User: The target is the transcriptional repressor KorC from Burkholderiaceae, and the binder is a 71-residue minibinder.

Target sequence: MSYHIEIRATCLRSAEDGWEQPSGAEIQEVIRRTGLPGRAVARYLGLSEYGGRQVRRWISEDAAIPYSAWALLCDRAGLGCIWRPAADQAGPDSLP

Starting design: PSLKEMLLEYEKEWKESLVDFKNIAKKSKEKFKKTGEKRYKKRAEDFEILVLQMKEMIQMTKNKIKAVEAQ

Modelled complex:
């Protein structure tokens, strides 16, 4: 049994490299992997203090998630720094 | 806030999300029925999975609250 939503590779591209908007289900799955409840997600992303209304709109697909918010969630969820091309991440000082 | 207060607030948030996910699944099924487009069938199926995940999270949170109350 698996309660997992697959995250498409096209959602994990850099913004300039043909990034595709994630589905609402993909957004919720990434949030689940972060371990953050809805209000904590809003705070993590620097949104208003009244919690996750905007996050709920992204999940319901009533609003498109901005790339920067999606990228921060992906990083927190362990999917990597999607905003960085592989060449930039392979630089001499990018890993310990 | 106390650990119990934080858990109660998380439980409330997740119950609200559960309602949202059920509605999304329902609306997606209706759109699939109307349009025949497979993307709506997939969306409905995905949100049914998310409903099950949320139910498990709610139960786990309830169990943690009971454990805190027993201390």
């Amino acid at each position: 049994m698996s309660y997992h939503i697959e995250i498409r590779a096209t959602c994990l591209r850099s913004a300039e490299d043909g990034w595709e908007q994630p589905s609402g289900a993909e957004i919720q799955e990434v949030i689940r992997r972060t371990g953050l409840p809805g209000r904590a997600v809003a705070r993590y992303l620097g949104l208003s203090e009244y919690g996750g209304r905007q996050v709920r709109r992204w999940i319901s697909e009533d609003a498109a998630i901005p790339y920067s918010a999606w990228a921060l969630l992906c990083d927190r969820a362990g999917l990597g720094c999607i905003w960085r091309p592989a060449a930039d991440q392979a630089g001499p000082d990018s890993l310990p | 806030p106390s650990l119990k207060e934080m858990l109660l607030e998380y439980e409330k948030e997740w119950k609200e999300s559960l309602v949202d996910f059920k509605n999304i699944a329902k609306k997606s099924k209706e759109k699939f029925k109307k349009t025949g487009e497979k993307r709506y069938k997939k969306r409905a199926e995905d949100f049914e999975i998310l409903v099950l995940q949320m139910k498990e999270m709610i139960q786990m949170t309830k169990n943690k609250i009971k454990a805190v109350e027993a201390q």

How does this design sit on the target?

Model: It presents two helices. Helix 1 runs past the target's P37, G38 and R39 and reaches its R56, I59 and S60. Helix 2 covers the target's G24, A25 and Q28, along with its loop residues Y3, I5 and E61. All structures and binding effects here are computed, not measured. The starting design is our baseline until a trial improves on it.

User: The binder's E13, on helix 1, hydrogen-bonds to the backbone of target G38 and R39 and lies against R39 in a salt bridge. Should I expect E to S at position 13 to boost binding?

Model: No, expect a steep decline. Serine makes no lasting contact, probably because it is uncharged and too short to engage this site.

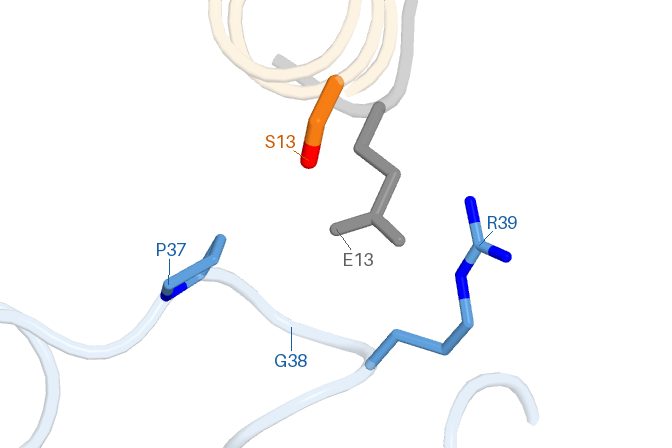
E to S at position 13 beside target P37, G38 and R39, with the old side chain gray, the new one orange and target residues blue. Here and below, any dashes link polar atoms that lie close in one sampled model; the text counts only contacts that most of the models share.

User: On helix 2, F47 rests against target G24, A25 and I59. Does F to I at position 47 leave binding intact?

Model: No, it is predicted to impair binding badly. Isoleucine has no stable contact, and the binder shifts, gaining contacts with target L36 and P37 while losing some with Q28, S60 and E61. The shorter, branched side chain probably cannot fill the ring's place.

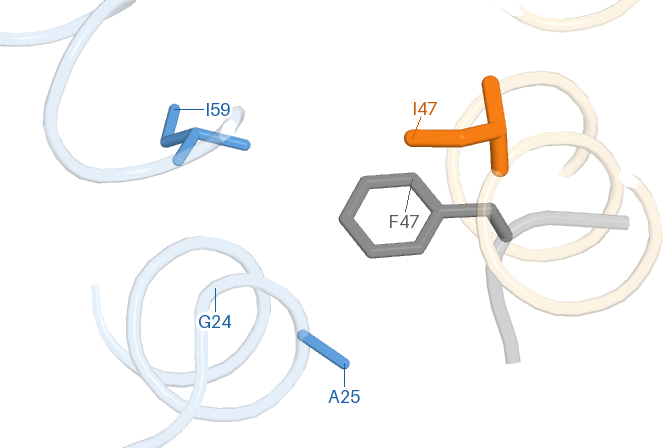
F to I at position 47, with target G24, A25 and I59.

User: Would F to V at position 47, facing those same three residues, strengthen the binder's grip?

Model: No, the predicted grip is far weaker. No reliable binding arrangement emerges. Valine is hydrophobic, but likely too small to span that patch.

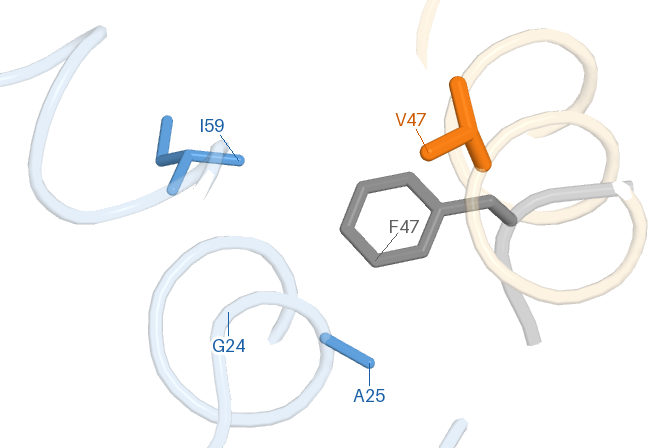
F to V at position 47, with target G24, A25 and I59.

User: D20 on helix 1 forms a salt bridge with target R56. Should I expect D to G at position 20 to boost binding?

Model: No, expect a large drop. The binder's placement becomes uncertain. Glycine removes the charge that pairs with the arginine, and its flexibility may also loosen the helix.

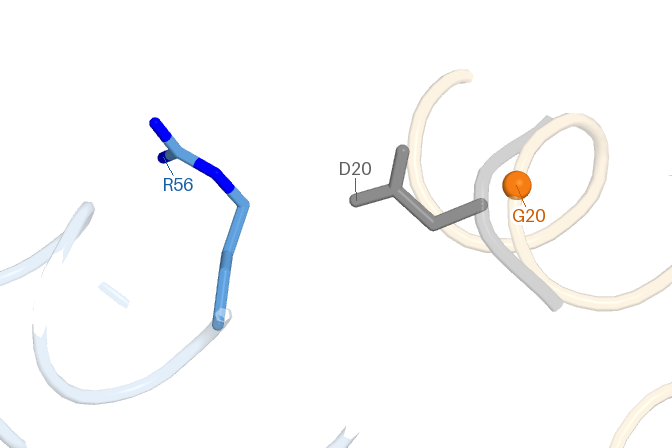
D to G at position 20, with target R56.

User: Y10 on helix 1 leans on target P37. Does Y to F at position 10 leave binding intact?

Model: No, predicted binding falls. The ring still meets the proline, and binder Q53 gains a hydrogen bond to target E29, so the contacts do not explain the cost of removing the hydroxyl.

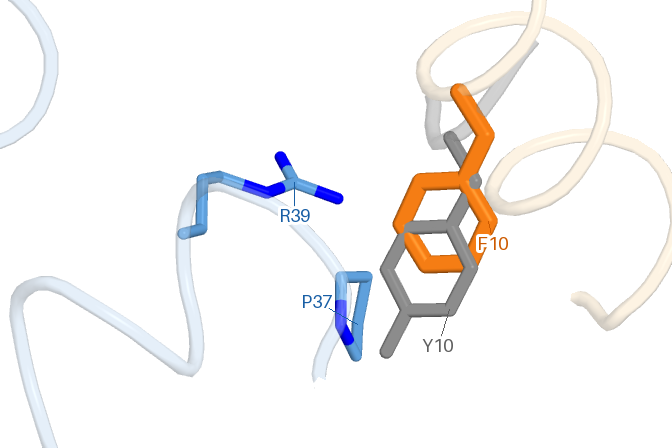
Y to F at position 10, with target P37 and R39.

User: Q53 on helix 2 lies against target Y3 and hydrogen-bonds to its backbone. Would Q to Y at position 53 strengthen the grip?

Model: No, it greatly weakens the modelled grip, leaving no trustworthy docking position. A bulky, rigid ring may not fit beside the target's N-terminal loop.

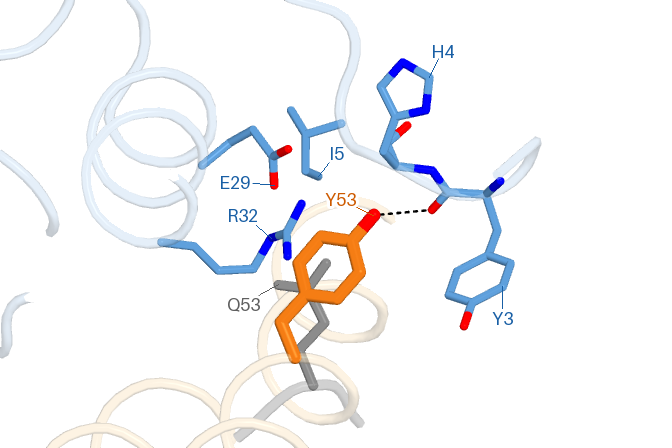
Q to Y at position 53, with target Y3, H4, I5, E29 and R32.

User: On helix 2, R43 hydrogen-bonds to the backbone of target S60 and rests on target E61 in a salt bridge, while binder E56 touches target Y3. Should I expect a boost from R to N at position 43 together with E to D at position 56?

Model: No, expect a decline. Neither new residue keeps a steady hold on the target. Both probably lack the reach, though their separate effects cannot be told apart.

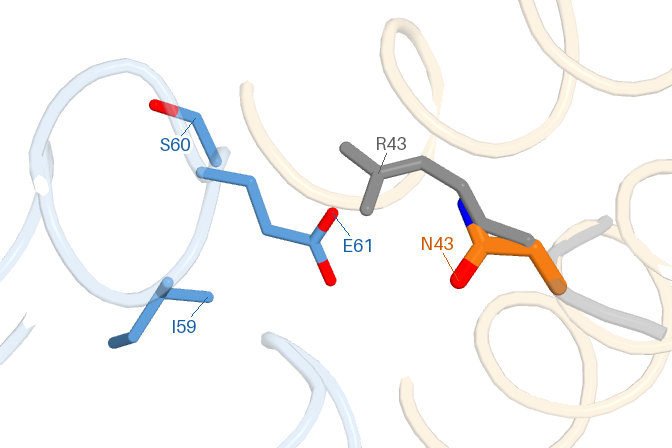
R to N at position 43, with target I59, S60 and E61.

User: Back at the binder's ring over target G24, A25 and I59, does F to L at position 47 leave binding intact?

Model: No, computed binding suffers heavily, and the binder cannot be placed with confidence. Leucine suits a helix, so the likely problem is the loss of the ring's reach and broad, flat face.

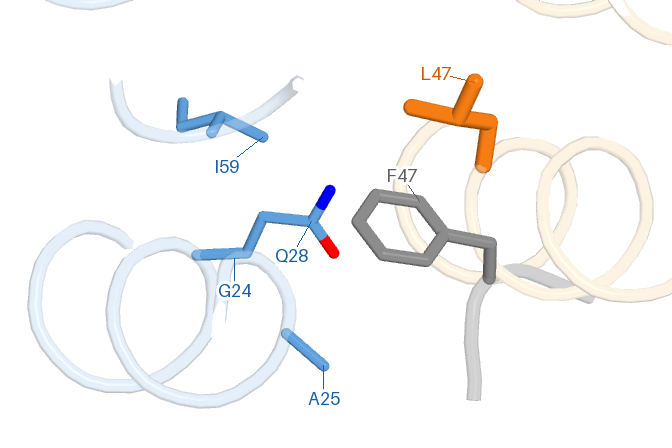
F to L at position 47, with target G24, A25, Q28 and I59.

User: Would R to L at position 43 alone, replacing the binder's link to target S60 and E61, strengthen the grip?

Model: No, the predicted grip weakens sharply. Leucine touches target E61 but forms neither the salt bridge nor the hydrogen bond, which probably accounts for much of the loss. Elsewhere, binder E13 loses its bond to the backbone of target R39, and binder I24 replaces F21 against target I59.

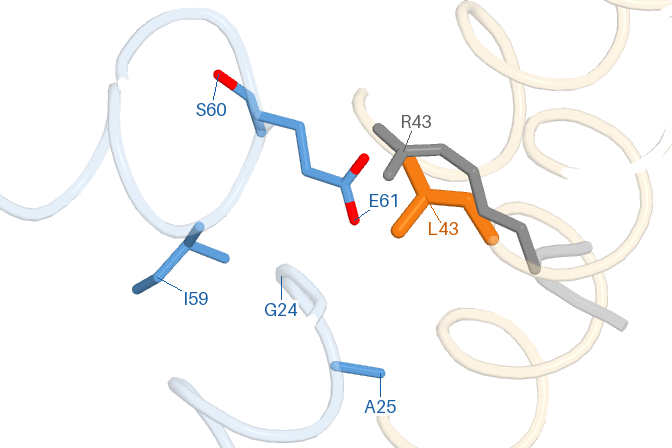
R to L at position 43, with target I59, S60 and E61 among the residues drawn.

User: Binder E13 engages both the backbone of target G38 and R39 and that arginine's charge. Should I expect E to Q at position 13 to boost binding?

Model: No, a decline is likely. Glutamine only grazes those two residues. It is about as long as glutamate but neutral, which suggests that negative charge matters here.

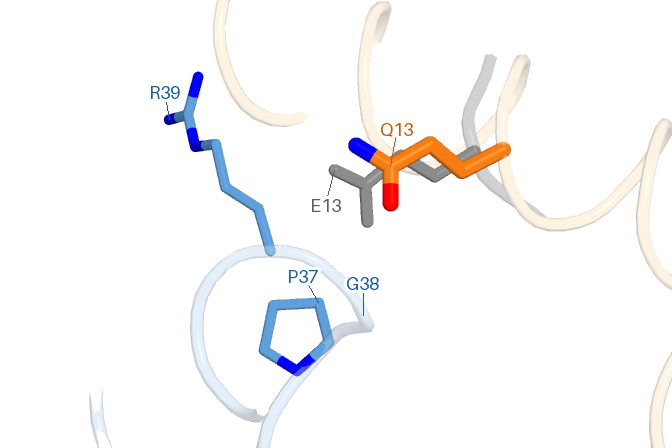
E to Q at position 13, with target P37, G38 and R39.

User: Does D to K at position 20, where the binder pairs with target R56, leave binding intact?

Model: No, expect severe impairment. No dependable bound structure is found. Lysine puts a positive charge near the arginine, presumably turning attraction into repulsion.

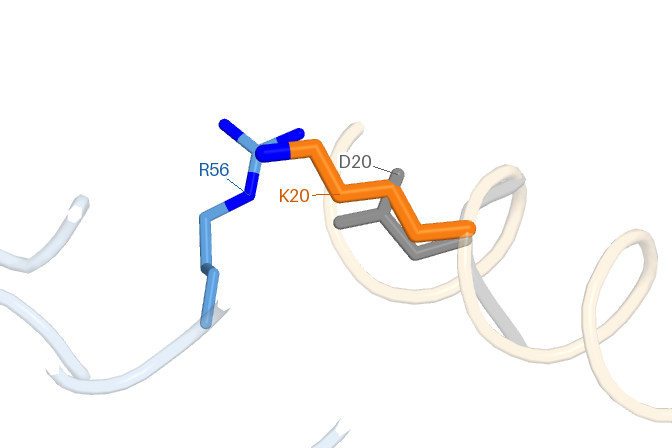
D to K at position 20 near target R56, with the variant overlaid on the baseline's pose.

User: D46 on helix 2 sits against target I5 and A25. Would D to N at position 46 tighten the grip?

Model: No, the modelled grip loosens. Asparagine keeps the contact with target A25 but loses I5. The two side chains are similar in size, so the charge may help position this one, although it has no salt bridge to the target.

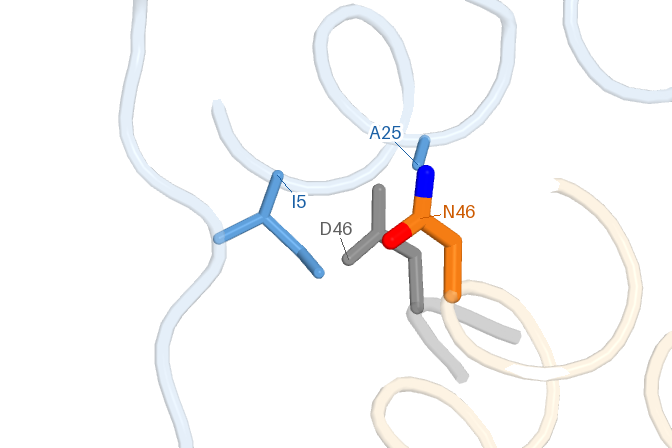
D to N at position 46, with target I5 and A25.

User: Should I expect E to D at position 13 to boost binding, given the glutamate's backbone bonds to target G38 and R39 and its salt bridge?

Model: Yes, a boost is likely, and this becomes the baseline. Aspartate nestles against target P37 and hydrogen-bonds to the backbone of R39, without the salt bridge. A target helix begins here, and a short acidic side chain plausibly suits the exposed backbone NH groups typical of a helix's first turn.

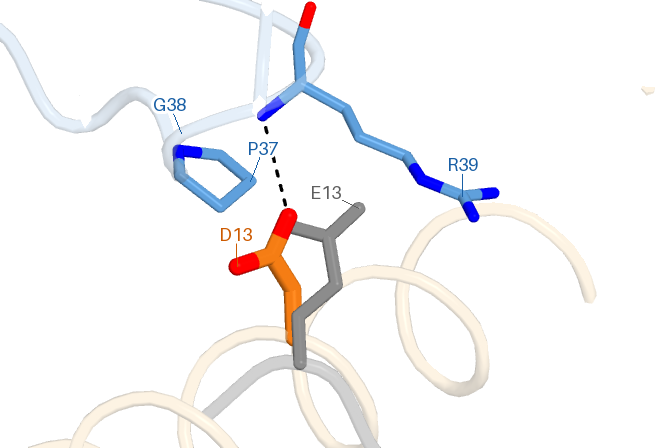
E to D at position 13, with target P37, G38 and R39.

User: With D13 in place, binder F47 still covers target G24, A25 and I59. Does F to M at position 47 leave binding intact?

Model: No, it impairs predicted binding. Methionine just brushes target A25 and I59. Binder W14 gains contact with target L36, and binder Q53 a hydrogen bond to target E29, but these apparently cannot make up for the ring.

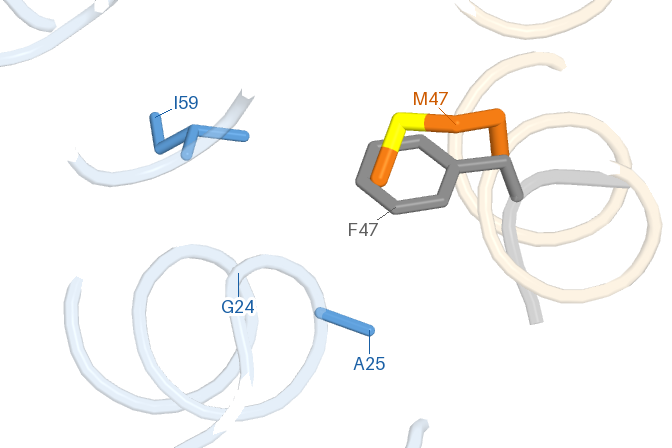
F to M at position 47, with target G24, A25 and I59.

User: I49 on helix 2 touches target Y3 and I5. Would I to M at position 49 strengthen the grip?

Model: No, the computed grip weakens. Methionine keeps both contacts and adds target H4, so the contacts alone do not explain it. Holding a more flexible side chain still may carry a cost.

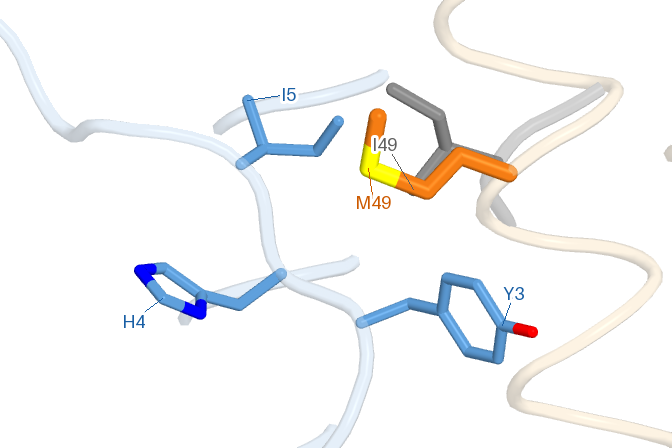
I to M at position 49, with target Y3, H4 and I5.

User: F21 on helix 1 presses on target Q28 and I59. Should I expect F to L at position 21 to boost binding?

Model: Yes, expect a gain, and L21 joins D13 in the baseline. Leucine retains only the contact with target Q28, while binder I24 now reaches target I59 and binder L50 reaches target E29. The smaller side chain may let its neighbours settle closer.

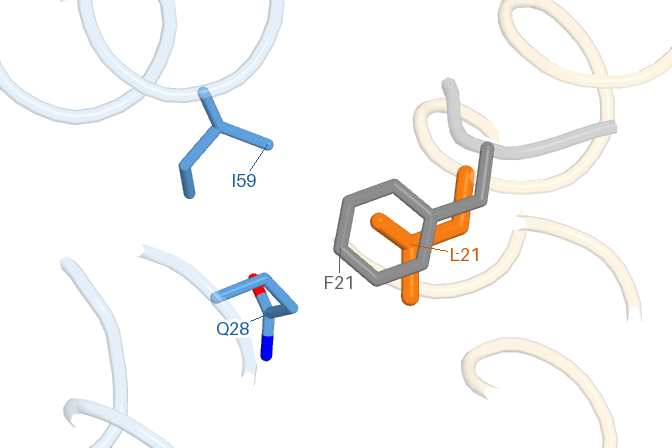
F to L at position 21, with target Q28 and I59.

User: On this baseline's helix 2, Q53 bonds to the backbone of target Y3 and touches Y3, H4 and R32, while binder M54 skims target Q28. Does Q to A at position 53, together with M to T at position 54, leave binding intact?

Model: Yes, and it improves predicted binding, so both substitutions enter the baseline. Alanine gives up the hydrogen bond but still meets target Y3 and R32, and threonine likewise skims Q28. On helix 1, Y10 gains target L36, and W14 gains target G35 and L36. Less bulk may let the binder seat better, but neither substitution can be credited alone.

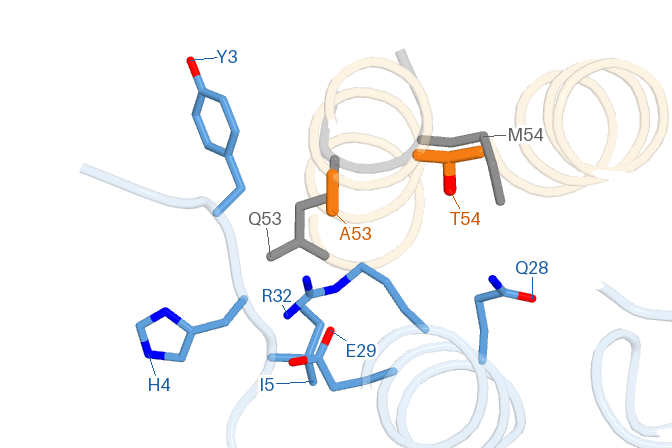
Q to A at position 53 and M to T at position 54, with target Y3, H4, I5, Q28, E29 and R32.

User: Binder D13 now lies against target P37 and R39 and bonds to the latter's backbone. Would D to M at position 13 strengthen the grip?

Model: No, the expected grip is much weaker, with no convincing placement of the binder. Methionine is long and nonpolar, so it probably cannot satisfy the backbone site that the carboxylate occupies.

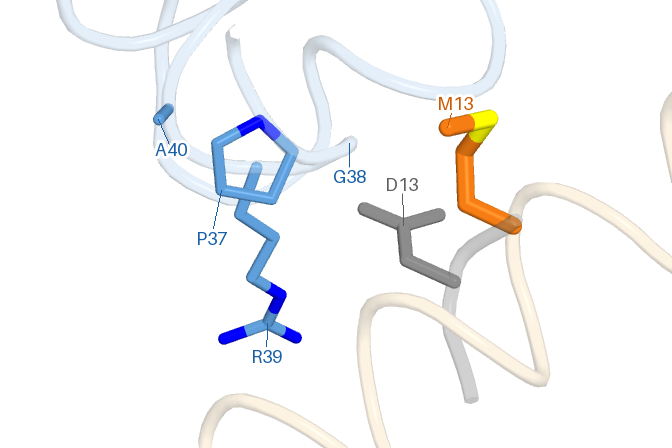
D to M at position 13, with target P37, G38, R39 and A40.

User: Which design comes out best overall?

Model: The one carrying E to D at position 13, F to L at position 21, Q to A at position 53 and M to T at position 54. It is predicted to bind far better than the start, with a confidently modelled interface.

Final design: PSLKEMLLEYEKDWKESLVDLKNIAKKSKEKFKKTGEKRYKKRAEDFEILVLATKEMIQMTKNKIKAVEAQ

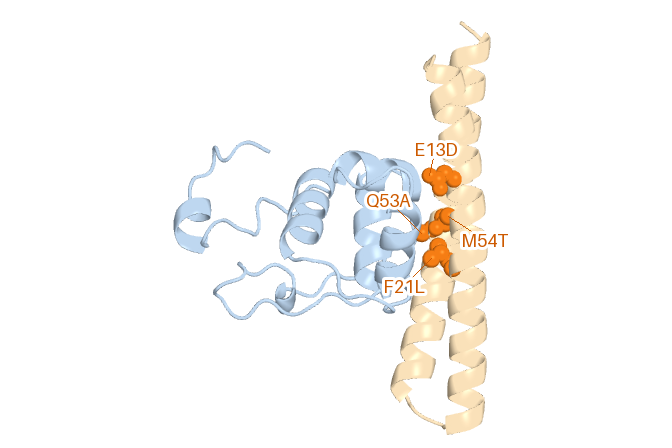
The final complex, with the target pale blue, the binder pale orange and side chains that differ from the start as orange spheres.

User: What does this target want from a binder?

Model: The predictions favor a hydrophobic centre flanked by matched charges. At the centre, they favor phenylalanine at binder position 47, over target G24, A25 and I59, with the binder's L21, I24 and L50 around it.

On helix 1, they favor aspartate at 13 for the backbone of target R39, aspartate at 20 for target R56, and tyrosine at 10, which joins W14 over target L36 and P37. On helix 2, they favor arginine at 43 for target S60 and E61, and aspartate at 46 and isoleucine at 49 beside target I5. The small alanine at 53 and threonine at 54 are supported only as a pair.

The predictions argue against aliphatic side chains or methionine at binder position 47, removing the acid at 13, 20 or 46, leucine at 43, and a bulky ring at 53.